# Single-residue replacements in a nanobody against a cysteine hydrolase

The site combines two kinds of chemistry. One side is a loop rich in positive charge, with K22, K23, K58 and R60; the other is a mixed surface of L19, L61, V114, H55, H87, G88 and C118. A binder must satisfy the charges while also covering the greasy and aromatic parts. The target is a cysteine hydrolase from an unclassified Candidatus Margulisiibacteriota bacterium. Structures and binding effects alike are computed by a structure prediction model judging its own interfaces; none is measured.

Target sequence: MDLKKKNTALLIIDVQIGLFRKKTPIYSELELLKNITTLITRSRTANIPIIFVQHSNKSRLIEDSDDWQIHPQLACQSSDVFIRKQHGSAFEETSLQNELDQKQISTLVITGIVTHGCVRATCYDAIKLGYEVVLAQDAHSGFNQDDGVYIEEWNAKFAAENIVLMPTESIYNLL

Starting nanobody: QVQLQESGGGLVQAGGSLRLSCAASGNINLDDESGWYRQAPGKEREFVAAIDDEGITTYADSVKGRFTISRDNAKNTVYLQMNSLKPEDTAVYYCASEFSFYWGQGTQVTVSS

Computed backbone of the complex, before any changes:
């Protein structure tokens, strides 16, 4: 995969304060945040558009509440793209595809939480819509505290679905 | 393999009660944030109730005071107790865990006037 020759965007799914305040922690949350921040920093120097997706619901993630806000470690900027969603896929009933079309994006580097939920739904919709999907294999997670078995099993399932799996370090070097 | 199985629906007269159950199998854990949604014919799916990992509950205004969500973590099961049912509560009811977005077949609730 040669990401330098592709019109690429970084997509960060649902990395919101409220999900880091739950009783069960995000598996490897410090490494997750470090990997996402690494890709954000690299994307800024490479002029790669960064898209933050924020999920809202009627419980913990009430739109515009403190819990709904993007995790402050991600250091988002007003020039970044912000997508609000209420469904699993970041494409469903949102402006995401229009934003991507305006920037002529054909390749998505996807990160975020949770692996089997919004990350999965968004990856599958992106493939269906004709995007190339690179999933940062160590920059998505969930709440399963099983020594990483959940993440490894889902990475294998994603690989079978035309989703390109790469470690954050490899993606960093190819941007 | 992931399954969400709703049950407990049926036909009931206005003012009556029903209790819905949602059981999950596979790698879906309902002791996270989970809830109930409903969809009437020709309408968009709407939020009904949710319970988070700390047991804090949230309800749509239209059902507050009449419906009670609860969870049994040992059975990986979420319940919706529906009291004082009204014809406008007629819908297919679905359970979901937050961020899984798997939808089963749902369970039909029909409230006759």
């Amino acid at each position: 995969m040669d990401l330098k020759k592709k019109n690429t965007a970084l997509l960060i799914i649902d990395v919101q304060i409220g999900l880091f305040r739950k009783k069960t922690p995000i598996y490897s949350e410090l490494e997750l945040l470090k990997n996402i921040t690494t890709l954000i920093t690299r994307s800024r120097t490479a002029n790669i558009p960064i898209i933050f997706v924020q999920h809202s619901n009627k419980s913990r993630l009430i739109e515009d509440s403190d819990d709904w806000q993007i995790h402050p470690q991600l250091a988002c900027q007003s020039s970044d793209v912000f997508i609000r969603k209420q469904h699993g896929s970041a494409f469903e009933e949102t402006s995401l595809q229009n934003e991507l079309d305006q920037k002529q994006i054909s390749t998505l580097v996807i990160t975020g939480i949770v692996t089997h939920g919004c990350v999965r739904a968004t990856c599958y919709d992106a493939i269906k819509l004709g995007y190339e999907v690179v999933l940062a294999q160590d920059a998505h997670s969930g709440f399963n505290q099983d020594d990483g078995v959940y993440i490894e099993e889902w990475n294998a399932k994603f690989a079978a679905e035309n989703i390109v799996l790469m470690p954050t370090e490899s993606i960093y070097n190819l941007l | 393999q992931v399954q969400l199985q709703e049950s407990g629906g049926g036909l009931v007269q206005a003012g009556g009660s029903l209790r819905l159950s949602c059981a999950a199998s596979g790698n879906i854990n309902l002791d996270d944030e989970s809830g109930w949604y409903r969809q009437a014919p020709g309408k968009e799916r709407e939020f009904v109730a949710a319970i988070d990992d700390e047991g804090i509950t949230t309800y749509a205004d239209s059902v507050k005071g009449r419906f009670t969500i609860s969870r049994d973590n040992a059975k990986n099961t979420v319940y919706l107790q529906m009291n004082s049912l009204k014809p406008e509560d007629t819908a297919v009811y679905y359970c979901a865990s937050e961020f899984s977005f798997y939808w089963g077949q749902g369970t039909q609730v029909t409230v006759s006037s």

Residues are numbered sequentially along each chain. In the starting model, the binder's acidic residues D32 and E33 (CDR1) and D52 and D53 (CDR2) face the charged loop, while F99 and F101 (CDR3) cover the mixed surface. Each step tests one replacement on the current lead.

1. Here E33K is examined, a swap of acid for base in CDR1. Binding to the target is predicted to be diminished by it, and the starting design remains the current lead. In that lead, the E33 side chain hydrogen-bonds to target S59 and to the backbone of R60. With lysine, the model finds no reliable placement for residue 33. A likely reason is charge: lysine brings a positive group to a surface already crowded with K22, K58 and R60.

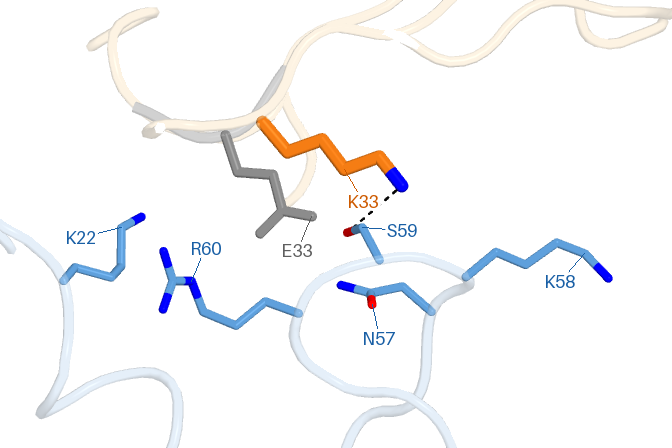
E33K in close-up, with the old side chain in gray, the new one in orange and target residues including K22, S59 and R60 in blue. Each close-up shows one of several predicted models, with close polar atoms joined by dashes; some don't hold up in repeat predictions, and the text doesn't count them.

2. The next replacement is F101P, in CDR3. With F101P, the binder likely ranks below the running best, so the current lead is unchanged. F101 lies against target residues H55, H87, G88 and C118, covering a broad patch with its aromatic ring. The proline variant has no dependable modelled position there. Proline's rigid ring restricts the backbone, which may disturb the loop that presents this residue.

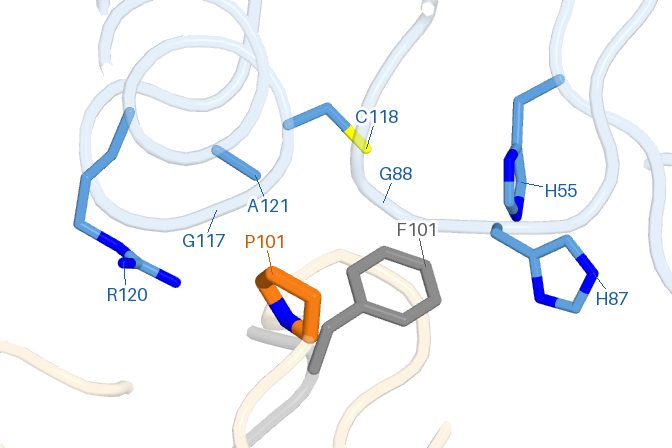
F101P in close-up, with target residues including H55, H87, G88 and C118.

3. Scored: T58D, at the end of CDR2. Verdict: a predicted loss, and the current lead stands. T58 makes only light contact with target K58 and S59, and the aspartate cannot be placed with confidence. Charge alone would argue for an acid beside a lysine, so the contacts do not explain this result.

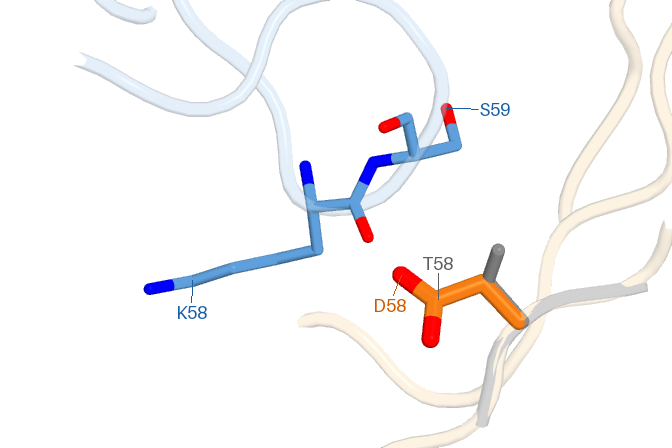
T58D in close-up, laid onto the earlier design's pose, with target residues K58 and S59.

4. Flag on D32H, in CDR1: a possible no-op for affinity, by prediction. The replacement is not carried forward. D32 forms a salt bridge with target K22 and rests against F143; histidine keeps only the F143 contact. Elsewhere, E98 loses its hydrogen bond to H55 and its packing against N57, and S100 loses a backbone hydrogen bond to R120. The lost salt bridge may matter little because the binder's D53 also pairs with K22 in the starting model.

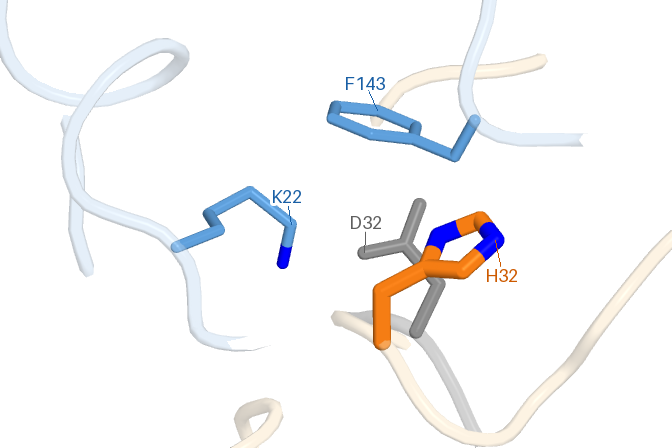
D32H in close-up, with target residues K22 and F143.

5. Here Y102H is examined, at the end of CDR3. Binding to the target is predicted to be diminished by it, and the current lead stays. Y102 only grazes target R120, and its histidine counterpart has no trustworthy placement. Histidine is smaller than tyrosine and can carry positive charge, a poor match for a neighboring arginine, but so light a contact leaves the cause uncertain.

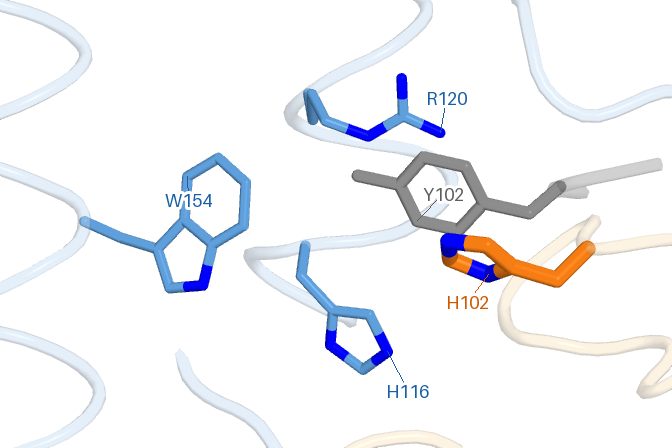
Y102H in close-up, with target residues H116, R120 and W154.

6. The next replacement is D31Y, in CDR1. With D31Y, the binder likely ranks above the running best, and it becomes the current lead. D31 has no lasting contact with the target; Y31 lightly meets T24. Nearby, E33 gains a salt bridge with R60, while E98 loses its contacts with H55 and N57, and S100 its backbone hydrogen bond to R120. Tyrosine offers more surface than aspartate, which may help, though the direct contact is too slight to account for the gain.

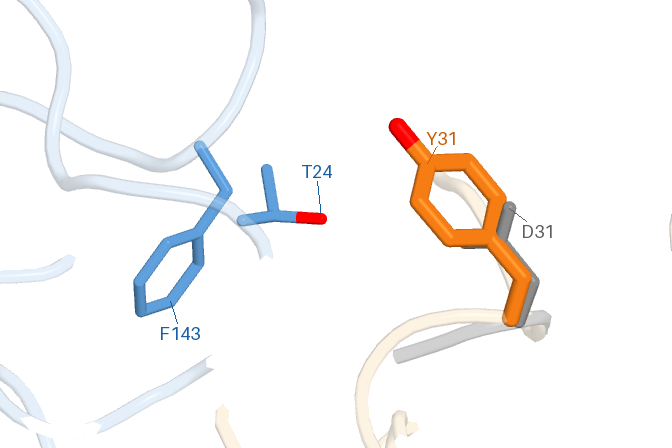
D31Y in close-up, with target residues T24 and F143.

7. Scored: D32N, which removes the charge at position 32 while nearly preserving its size. Verdict: neutral, as predicted, so D31Y alone remains the current lead. D32 pairs with target K22 through both a salt bridge and a backbone hydrogen bond, and lies against F143. Asparagine retains contact with K22 and F143 but neither of those polar bonds, and E33 loses its salt bridge with R60. As with histidine here, the other acids facing this loop may compensate.

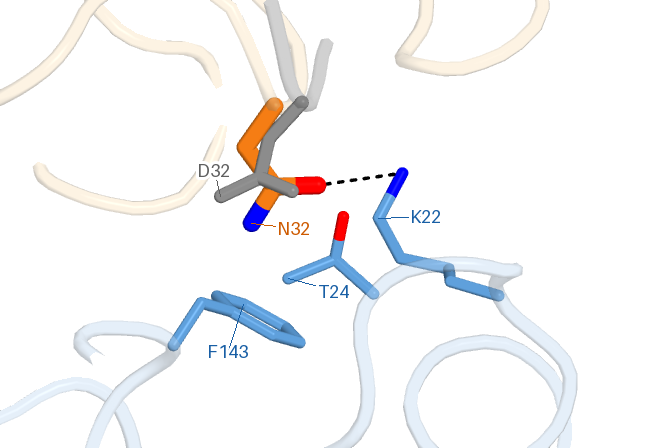
D32N in close-up, with target residues K22, T24 and F143.

8. Flag on N29F, in CDR1: a possible affinity gain, and a large one by prediction. N29F/D31Y becomes the current lead. N29 only brushes target N144, and F29 has no lasting contact at all. The changes appear around it: Y31 now packs against F143 and N144, and the E54 side chain hydrogen-bonds to the backbone of K23. In exchange, N27 loses Y150, I28 loses H116, and D32 loses its salt bridge with K22. Perhaps the bulky aromatic helps settle CDR1 so that Y31 is better placed, but the contacts do not prove it.

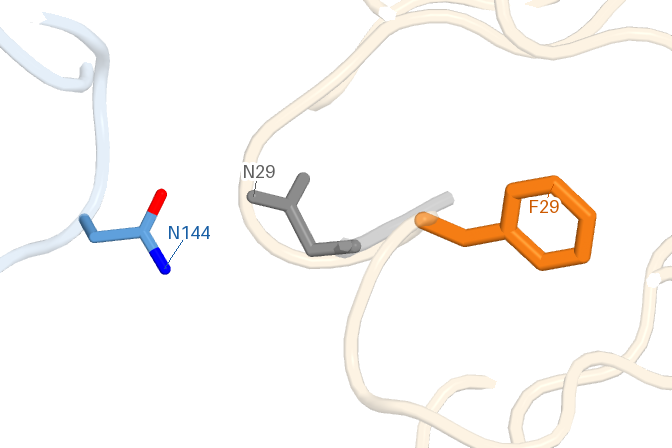
N29F in close-up, with target residue N144.

9. Here A50L is examined, a larger side chain at the start of CDR2. Binding to the target is predicted to be diminished by it, and the current lead is retained. Both alanine and leucine make only slight contact with target S59. Around them, E33 gains a hydrogen bond to S59 but loses its packing against R60, and T58 no longer packs against S59. The added bulk may crowd its neighbors without earning new contact.

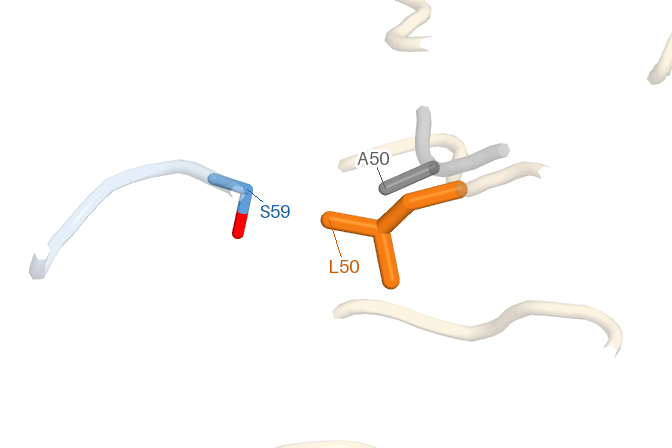
A50L in close-up, with target residue S59.

10. Position 101 in CDR3 is revisited with F101Q. With F101Q, the binder likely ranks below the running best, so the current lead holds. F101 packs against H55, H87, G88, G117 and C118; glutamine keeps H87 and G88 and adds a hydrogen bond to the backbone of G88. E98 regains its contacts with H55 and N57, and E33 gains a hydrogen bond to S59 but gives up its salt bridges with K22 and R60. Those lost charge pairs may contribute, so the deficit need not come from residue 101 alone.

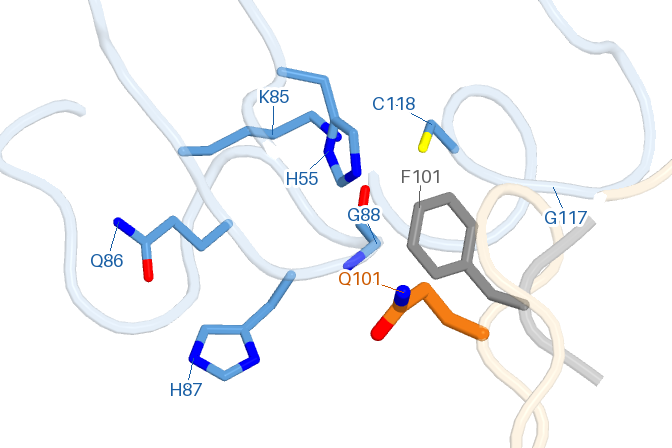
F101Q in close-up, with target residues including H55, H87, G88, G117 and C118.

11. Scored: E98K, a reversal of charge in CDR3. Verdict: a large predicted loss, and the current lead is kept. E98 meets target N57 and S59 only lightly in this lead, and the lysine has no settled position in the model. Removing a negative charge close to K58 and R60 is a plausible cause.

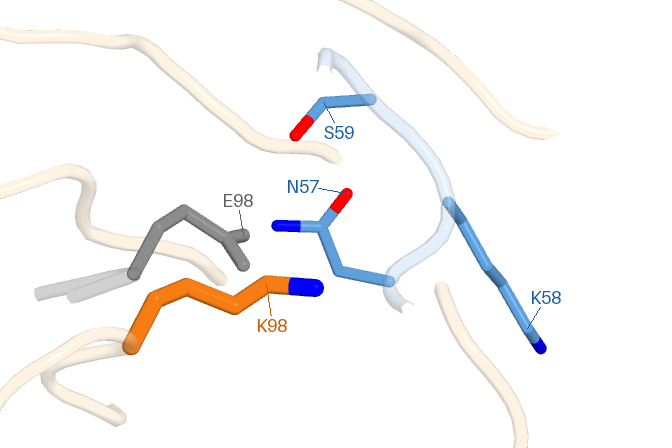
E98K in close-up, with target residues N57, K58 and S59.

12. Flag on D52E, in CDR2: a possible no-op for affinity, by prediction. The current lead is not replaced. Both acids form a salt bridge with target R60, and E54 gains one with the same arginine. Since aspartate and glutamate carry the same charge, an even result is reasonable.

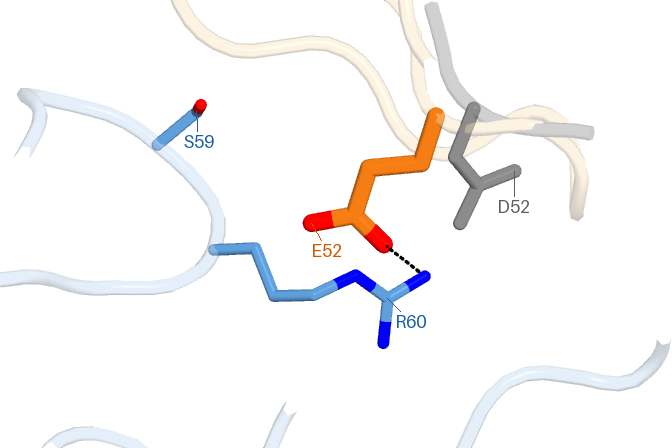
D52E in close-up, with target residues S59 and R60.

13. Here E98Y is examined, an aromatic in place of the acid in CDR3. Binding to the target is predicted to be strongly diminished by it, and the current lead stays. Y98 does find new packing, against H55 and L61, and E33 and E54 gain polar contacts with N57, S59 and R60. Yet E33 loses its salt bridge with K22, T58 loses S59, and F99 loses L61. Like lysine, tyrosine lacks the negative charge of E98, which may be what this position needs.

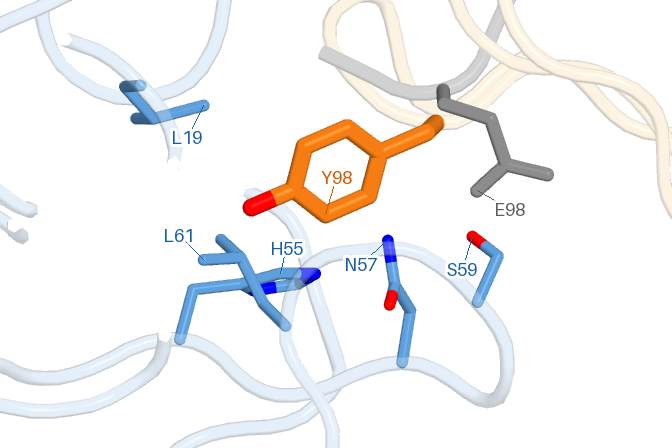
E98Y in close-up, with target residues including H55, N57 and L61.

14. The next replacement is E33D, a shorter acid in CDR1. With E33D, the binder likely ranks above the running best, making N29F/D31Y/E33D the current lead. D33 keeps the salt bridges with K22 and R60 but loses the packing against R60. D53 gains packing against K23 and a side-chain hydrogen bond to the backbone of T24, while E54 loses its bond to the backbone of K23. The shorter acid may fit this spot better while preserving the charge.

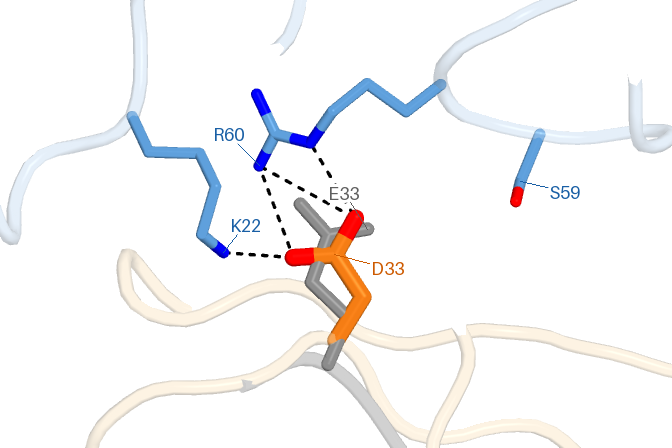
E33D in close-up, with target residues K22, S59 and R60.

15. F101Q returns, now on the new lead. Scored again, its verdict is neutral, as predicted, and F101 stays. Glutamine packs against only G88 and G117, giving up H55, H87 and C118. This time no loss of CDR1 salt bridges accompanies the swap, which may be why it costs less than before.

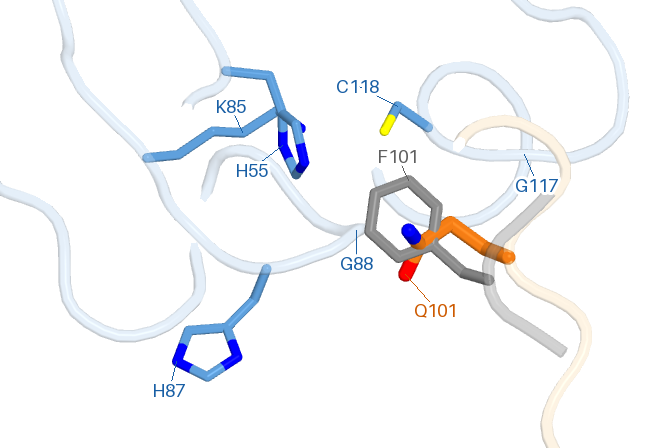
F101Q in close-up on the later lead, with target residues including H55, H87, G88, G117 and C118.

16. Flag on F99V, in CDR3: a possible affinity loss, and a large one by prediction. The current lead is unchanged. F99 packs against target L19, R60 and L61; valine reaches L19 and V114 but loses R60 and L61, and E98 loses its hydrogen bond to N57. Valine is smaller and not aromatic, so it probably covers too little of this surface.

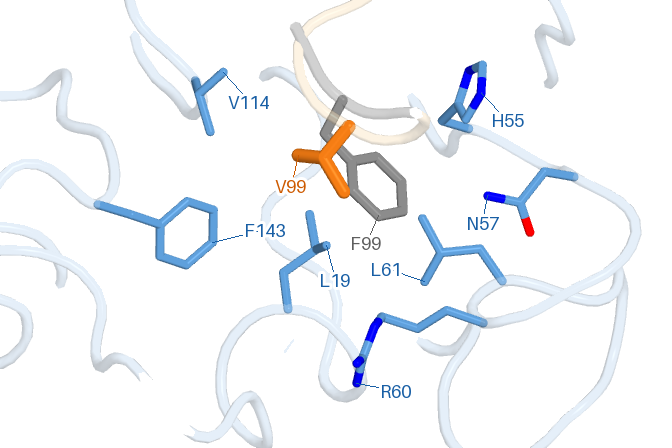
F99V in close-up, with target residues including L19, R60, L61 and V114.

The overall best is therefore N29F/D31Y/E33D, predicted to bind far better than the starting design.

Final nanobody: QVQLQESGGGLVQAGGSLRLSCAASGNIFLYDDSGWYRQAPGKEREFVAAIDDEGITTYADSVKGRFTISRDNAKNTVYLQMNSLKPEDTAVYYCASEFSFYWGQGTQVTVSS

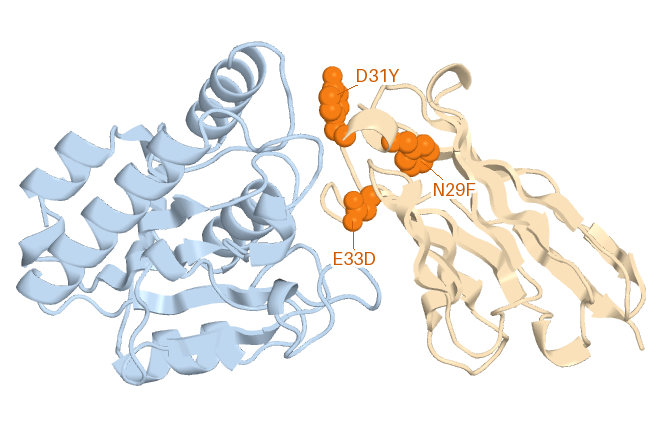
The whole final complex, with the target in pale blue, the binder in pale orange and the side chains that differ from the start as orange spheres.

In the predictions, this target favors a binder that answers its basic loop with acids and its greasy surface with aromatics. Position 33 wants a negative charge, with aspartate favored over glutamate and lysine disfavored. Position 52 accepts either acid, both of which pair with R60. D53, never varied, reaches K22, K23, T24 and R60 in the final model and looks worth keeping. Position 98 favors glutamate: both lysine and tyrosine are expected to cost much.

Position 99 needs the breadth of phenylalanine over L19, R60 and L61. Phenylalanine at 101 covers the most surface, but glutamine's cost depends on the rest of the binder, and proline is best avoided. In CDR1, aromatics at 29 and 31 are favored, although F29 appears to act indirectly and was tried only with Y31 present. Position 32 tolerates aspartate, histidine or asparagine.

The predictions also favor keeping the small alanine at 50, threonine at 58 and tyrosine at 102, the last two for reasons the contacts leave unclear. Above all, they advise against adding positive charge beside the basic loop, and against trading an acid for new packing without checking which salt bridges go with it.